Engineer: The binder covers a helical stretch at the start of the target and the strands and loops beside it. The target is a cyclic nucleotide-binding domain-containing protein from the FCB group, and the binder is a nanobody.

Target sequence: MFQRLLPRRSLEILKICRPRSFSDREVLFEFGHKSTEMHILLSGALGVNATDGTRIAELFPITSVGEMGVIAGEPRTATVVAHNRASVFDLSKIKLEVLLKKYPDIGFLIYRNVIGLLSERLNNTN

Starting nanobody: QVQLQESGGGLVQAGGSLRLSCAASGSISSDAIVGWYRQAPGKQREFVAISYRGESLYAGSVKGRFTISRDNAKNTVYLQMNSLEPEDTAVYYCNVIQSHSAYWGQGTQVTVSA

The predicted pose of the binder on its target:
Amino acid sequence: MFQRLLPRRSLEILKICRPRSFSDREVLFEFGHKSTEMHILLSGALGVNATDGTRIAELFPITSVGEMGVIAGEPRTATVVAHNRASVFDLSKIKLEVLLKKYPDIGFLIYRNVIGLLSERLNNTN
Amino acid sequence: QVQLQESGGGLVQAGGSLRLSCAASGSISSDAIVGWYRQAPGKQREFVAISYRGESLYAGSVKGRFTISRDNAKNTVYLQMNSLEPEDTAVYYCNVIQSHSAYWGQGTQVTVSA
Repeated sequence: MFQRLLPRRSLEILKICRPRSFSDREVLFEFGHKSTEMHILLSGALGVNATDGTRIAELFPITSVGEMGVIAGEPRTATVVAHNRASVFDLSKIKLEVLLKKYPDIGFLIYRNVIGLLSERLNNTN
Repeated sequence: QVQLQESGGGLVQAGGSLRLSCAASGSISSDAIVGWYRQAPGKQREFVAISYRGESLYAGSVKGRFTISRDNAKNTVYLQMNSLEPEDTAVYYCNVIQSHSAYWGQGTQVTVSA
């Protein structure tokens, strides 16, 4: 994720992040709720559940989650739950929007990452 | 797996200085993101300083007073804290982010008396 950015840009993202921990089975966010922040998973694992409780994905460090709703301005499209103790960096939508106005190149790379993730998921769900 | 151990905390009078160390049990990549965070009683853990590929950033409240550095030969990250204020009182945590893993230390207490 950070390897495609100049070092200064990576630090600008991290500067506005807040560290948080989640206990095993703790919910990060629920389907249909407002997207007010995204997360960067640092340790542990996250489960992504459909509305019927079906596990549709498992996420491992280091990766982002919840970026689609934050960037697109849409409600959460899944429920995300911590497996074991998970450590994340939280990145608020408001702070991210301010950062993206100052550094539009960060926005371009985030969008490219999102498009790549969606393409990978479509190819892997045969 | 890397374990991080902070040291160098303690009690100091306002205006004083401390140097925190964060020793790693394993190799820290030269490409790792290294950082310091702090948590005062009843508050959330907050950003203090981070460094990545020769660049460093600081929280506004510590800019000009604190300096993050690292010694790759010793697998150690430092935080030099000068002109300490009572508001700097907190547990200080070291953080290292590498390709596939992130690590936190257990913290070292810094107490700044008036």

How do they meet?

Analyst: These structures and binding effects are a prediction model's educated guesses, not measurements. Numbering runs sequentially along each chain. The binder's CDR2 lies along the target's helical face, from P7 to K15, while I33 in CDR1 meets target F2 and L14. Framework residues Y37 and W104 cover target P19 and F89, and CDR3 reaches target L42 and F89.

Engineer: Would Y52->V with H100->W hurt the binder's grip?

Analyst: Yes, predicted binding weakens sharply. Binder Y52 in CDR2 rests against target P7, S10 and L11, while H100 in CDR3 only grazes target P61 and I62. The variant has no reliable pose. Valine may be too short to replace the ring, or tryptophan too bulky, but this round cannot separate them.

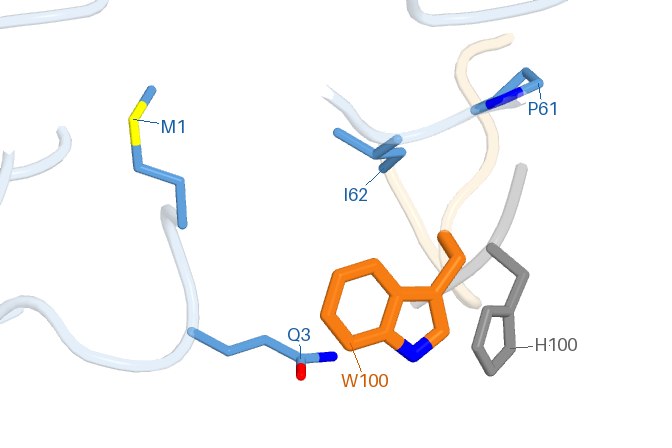
H100->W near target M1, Q3, P61 and I62, with the old side chain gray, the new one orange and target residues blue. These views use one predicted model apiece and draw its polar contacts as dashes; the text follows the consensus of the predictions, so the two can differ.

Engineer: Where does S56->Q with S101->M stand against the working design?

Analyst: Behind it in predicted binding. Binder S56 in CDR2 hydrogen-bonds through its backbone to target R8, and S101 in CDR3 brushes target L42 and I62. Both replacements are longer, but without a trustworthy pose neither can be singled out.

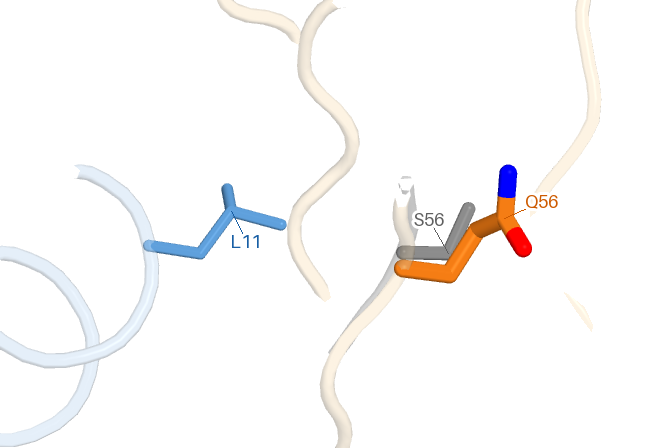
S56->Q beside target L11.

Engineer: What is the verdict on S101->Q alone?

Analyst: Unfavourable; predicted binding goes down. The serine makes little contact, yet replacing it is enough to leave the pose uncertain. A long polar side chain may fit poorly beside the target's hydrophobic L42 and I62.

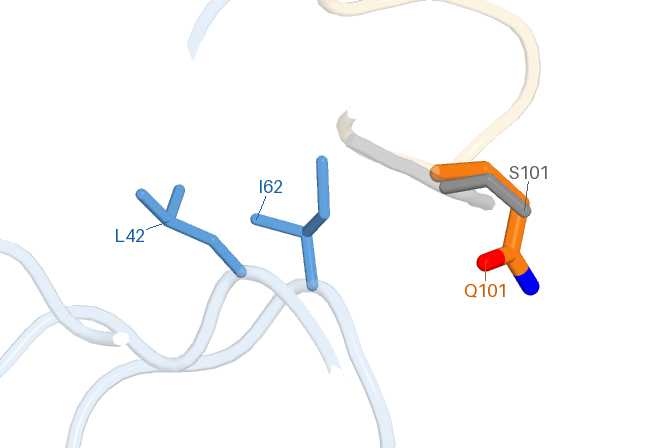
S101->Q near target L42 and I62.

Engineer: Does Y52->M with S101->T leave affinity intact?

Analyst: No, predicted affinity drops, and the binder cannot be placed with confidence. Methionine lacks the flat ring that lies over target P7, S10 and L11, and threonine adds a branch at binder position 101. Either could be responsible.

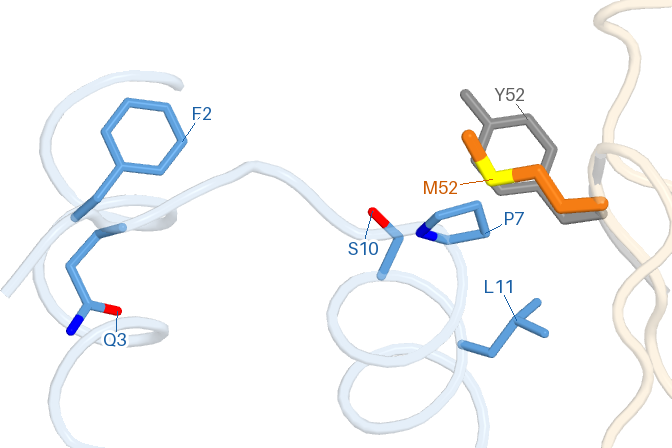
Y52->M among target F2, Q3, P7, S10 and L11.

Engineer: Would S99->T loosen the grip?

Analyst: No, it is predicted to improve it. Binder S99 in CDR3 hardly reaches target Q3 and I62, whereas T99 forms a hydrogen bond to Q3. Threonine keeps the hydroxyl, and its extra methyl may help orient the residue. T99 joins the working design.

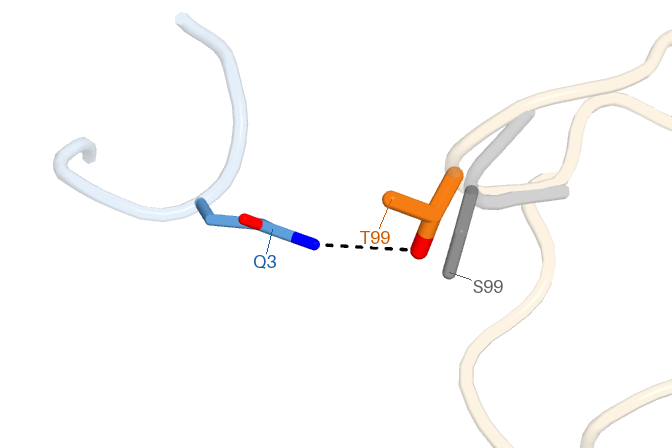
S99->T beside target Q3.

Engineer: Where does E55->L with S101->W stand?

Analyst: Far behind in the predictions, with no dependable pose. Binder E55 in CDR2 sits against target P7 and forms a salt bridge with R8, which leucine cannot do. Tryptophan also puts a large ring where serine just skims target I62. Lost charge and added bulk are both plausible causes.

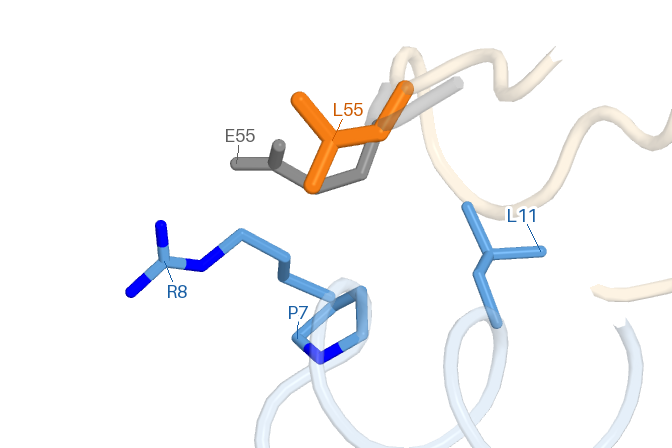
E55->L near target P7, R8 and L11.

Engineer: What verdict would you give I50->W?

Analyst: Strongly unfavourable; predicted binding falls a long way. Binder I50 in CDR2 touches target L11 and L14, and tryptophan keeps both and adds F89. Elsewhere, though, binder L57 loses target R8, and binder W104 loses its hydrogen bond to target S87. The big ring probably wedges the surfaces apart, costing more than its new contact earns.

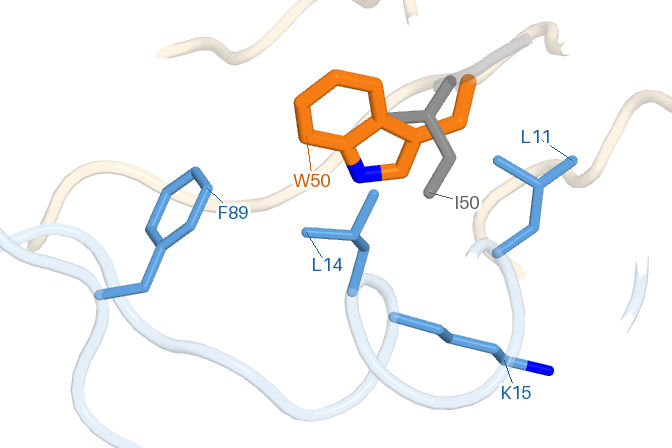
I50->W among target L11, L14, K15 and F89.

Engineer: Does affinity survive L57->Y?

Analyst: No, the expected affinity drops steeply. Binder L57 in CDR2 nestles among target R8, L11, E12 and K15, and with tyrosine no convincing pose emerges. I infer that this spot on the helix accommodates an aliphatic chain more easily than a long, rigid ring.

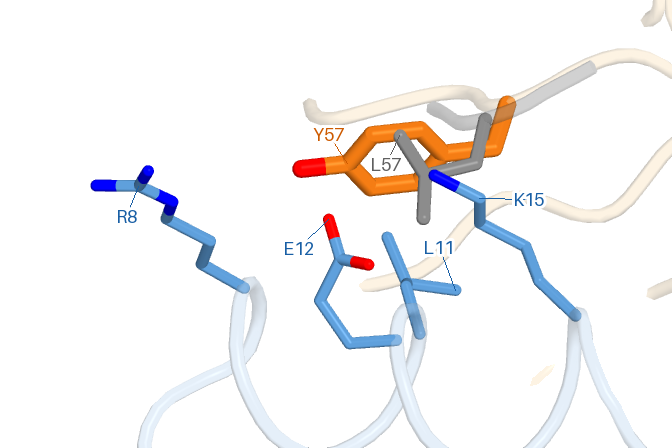
L57->Y among target R8, L11, E12 and K15.

Engineer: Would Y58->I with N95->S hurt the grip?

Analyst: Yes, modelled binding weakens. Binder Y58 in CDR2 grazes target K15, and N95 at the base of CDR3 grazes target F89. Neither replacement keeps a consistent contact. Binder S56 regains its backbone bond to target R8, which comes and goes between models. Such small changes explain little, though the original residues may support the loops.

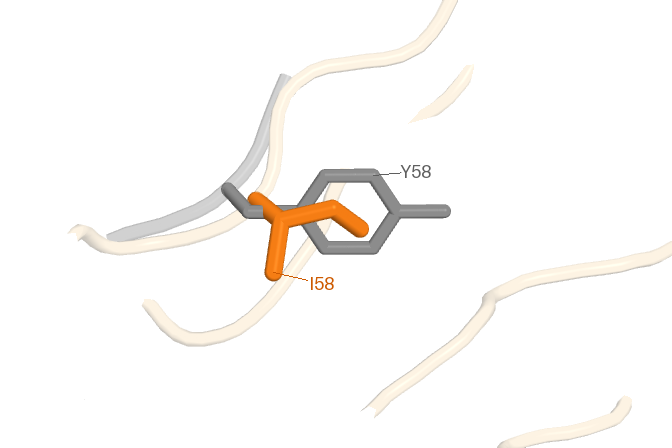
Y58->I, with no target residue close enough to be drawn.

Engineer: How does Y52->F with L57->M compare with the working design?

Analyst: It comes out ahead in predicted binding, and both mutations carry forward. Binder F52 keeps the ring against target P7, S10 and L11, while M57 retains target R8, L11, E12 and K15. The hydrogen bond from binder T99 to target Q3 disappears, so the contacts do not account for the gain. Shedding a hydroxyl or gaining a more flexible chain might ease the fit.

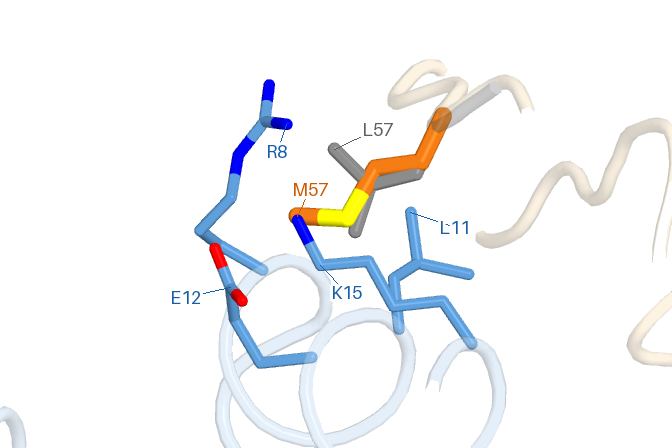
L57->M among target R8, L11, E12 and K15.

Engineer: What is the verdict on F52->Y with I97->V?

Analyst: Very unfavourable; computed binding goes down sharply. The restored tyrosine touches the same target residues as phenylalanine. Binder I97 in CDR3 contacts target L42 and F89, but valine, one carbon shorter, keeps only L42. That lost hydrophobic contact is the likelier cause, although both positions change together.

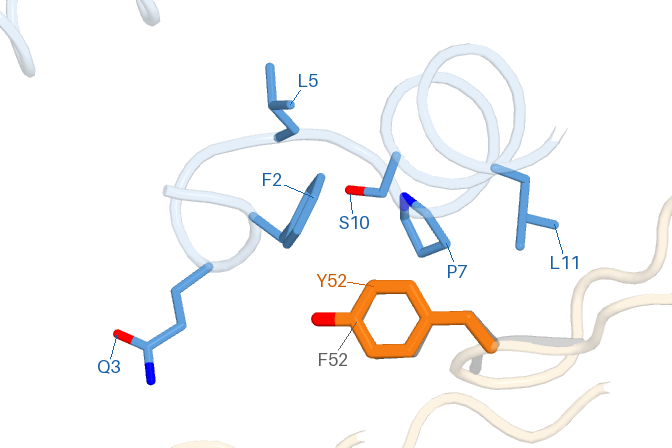
F52->Y among target F2, Q3, L5, P7, S10 and L11.

Engineer: Does F52->Y with S56->E leave affinity intact?

Analyst: Yes, predicted affinity is about the same, and the working design stays as it is. Binder Y52 again covers target P7, S10 and L11, and E56, like the serine, only brushes target L11. Unless the two effects cancel, either ring serves at 52, which points further toward I97->V as the problem in the previous round.

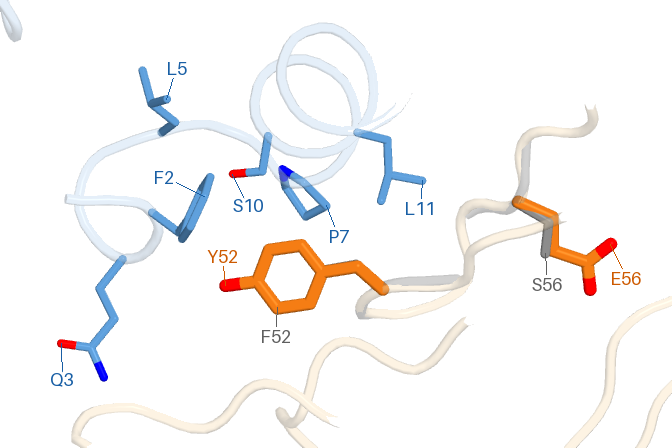
F52->Y and S56->E, with target F2, Q3, L5, P7, S10 and L11.

Engineer: Would M57->I with H100->N weaken the grip?

Analyst: No, the prediction improves, and both mutations are kept. Binder I57 holds target L11 and K15 but gives up R8 and E12. N100, like the histidine, stays at the fringe of target P61 and I62. Meanwhile, binder I97 gains a backbone hydrogen bond to target Q3. That may reflect better seating of CDR3, but neither mutation can take the credit alone.

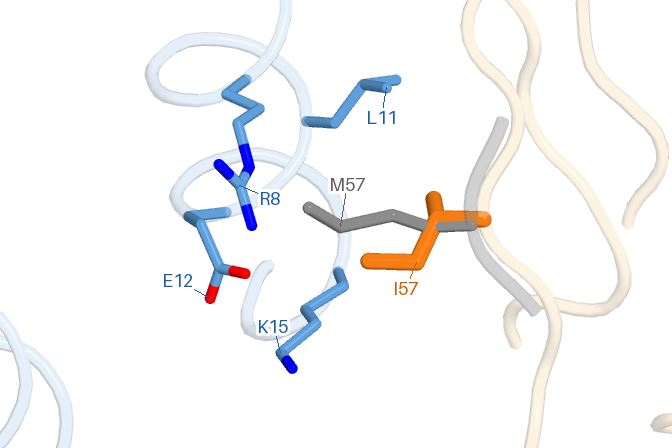
M57->I near target R8, L11, E12 and K15.

Engineer: Where does I50->A stand?

Analyst: Ahead of the working design in predicted binding, so it carries forward. Alanine loses target L14 and scarcely reaches L11, but other binder residues gain: F47 meets target L14, I57 meets E12, and I97 meets F2. Together with the tryptophan result, this suggests that bulk at 50 holds the helix away, and a small side chain lets its neighbours close in.

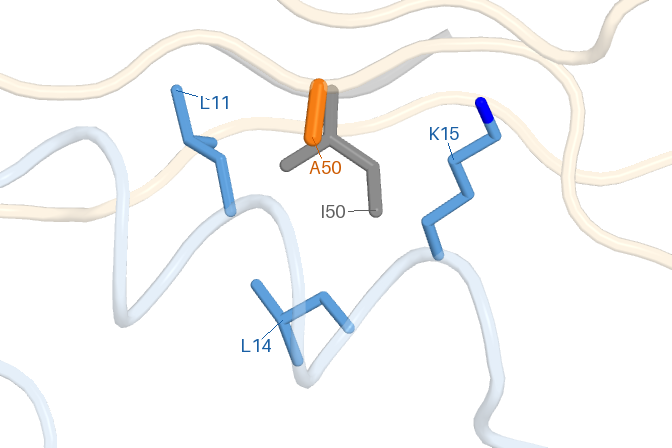
I50->A near target L11, L14 and K15.

Engineer: What verdict would you give D31->N with S101->L?

Analyst: Unfavourable; expected binding goes down. At binder position 31 in CDR1, asparagine preserves the backbone hydrogen bond to target Q3 but removes a negative charge. L101 trades a faint touch on target I62 for packing against S43 and P61, and binder A102 gains a backbone-to-backbone bond with target L42. The added contacts do not explain the loss. It echoes the other enlargements at 101, though the charge could matter too.

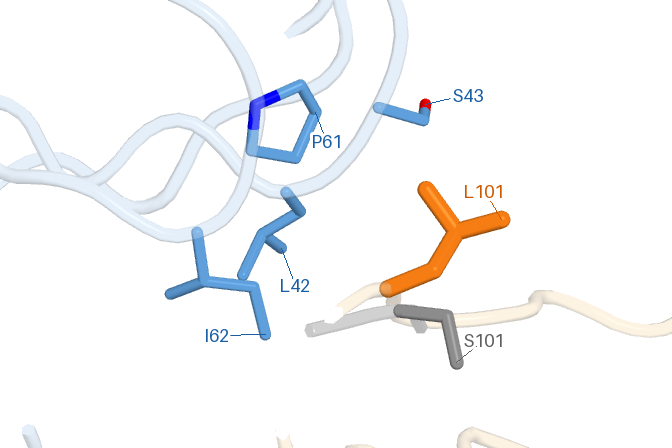
S101->L near target L42, S43, P61 and I62.

Engineer: Does S56->G leave affinity intact?

Analyst: Yes, modelled affinity holds about steady, and the working design keeps its serine. The binder's hydrogen bond to target R8 comes from the backbone, so glycine makes it too. The side chain seems to contribute little.

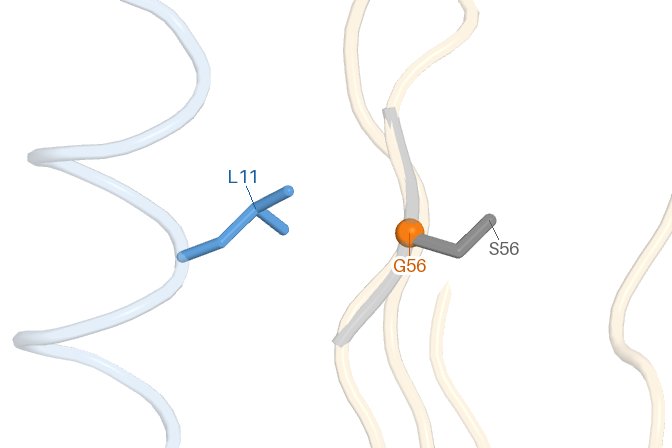
S56->G beside target L11.

Engineer: Which design is best overall?

Analyst: The one carrying I50->A, Y52->F, L57->I, S99->T and H100->N. It is predicted to bind far better than the starting nanobody, with a confidently modelled interface.

Final sequence: QVQLQESGGGLVQAGGSLRLSCAASGSISSDAIVGWYRQAPGKQREFVAASFRGESIYAGSVKGRFTISRDNAKNTVYLQMNSLEPEDTAVYYCNVIQTNSAYWGQGTQVTVSA

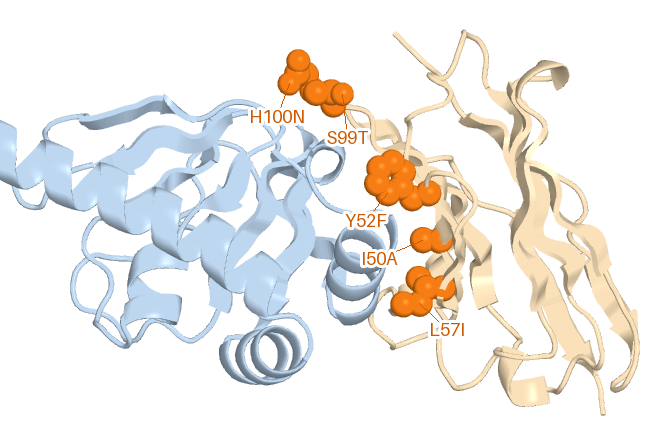
The whole final complex, with the target pale blue, the binder pale orange and side chains that differ from the start as orange spheres.

Engineer: What does this target want from a binder?

Analyst: The predictions favour a close, largely hydrophobic fit along its helical face. That means an aromatic ring at binder position 52 over target P7, S10 and L11, a medium-sized nonaromatic hydrophobe at 57 against L11 and K15, and a small residue at 50. Binder I33 and F47 cover target L14, and isoleucine at 97 spans target F2, L14 and F89.

On the strands, binder Y37 and W104 cover target P19 and F89, with hydrogen bonds from binder Q44 to target R18 and from W104 to target S87, though none of these is tested by mutation. Target Q3 and R8 offer hydrogen bonds to the binder's backbone. Threonine is favoured at 99 even though its own bond does not persist, and position 56 appears tolerant.

The predictions argue against large rings at 50 and 57 and, less firmly because the mutations come in pairs, against removing the ring at 52 or shortening 97. Serine is the safest choice at 101, where every variant with something larger fares worse, although only glutamine is tried alone. Extra contact at one position is best judged by what it does to the rest of the interface.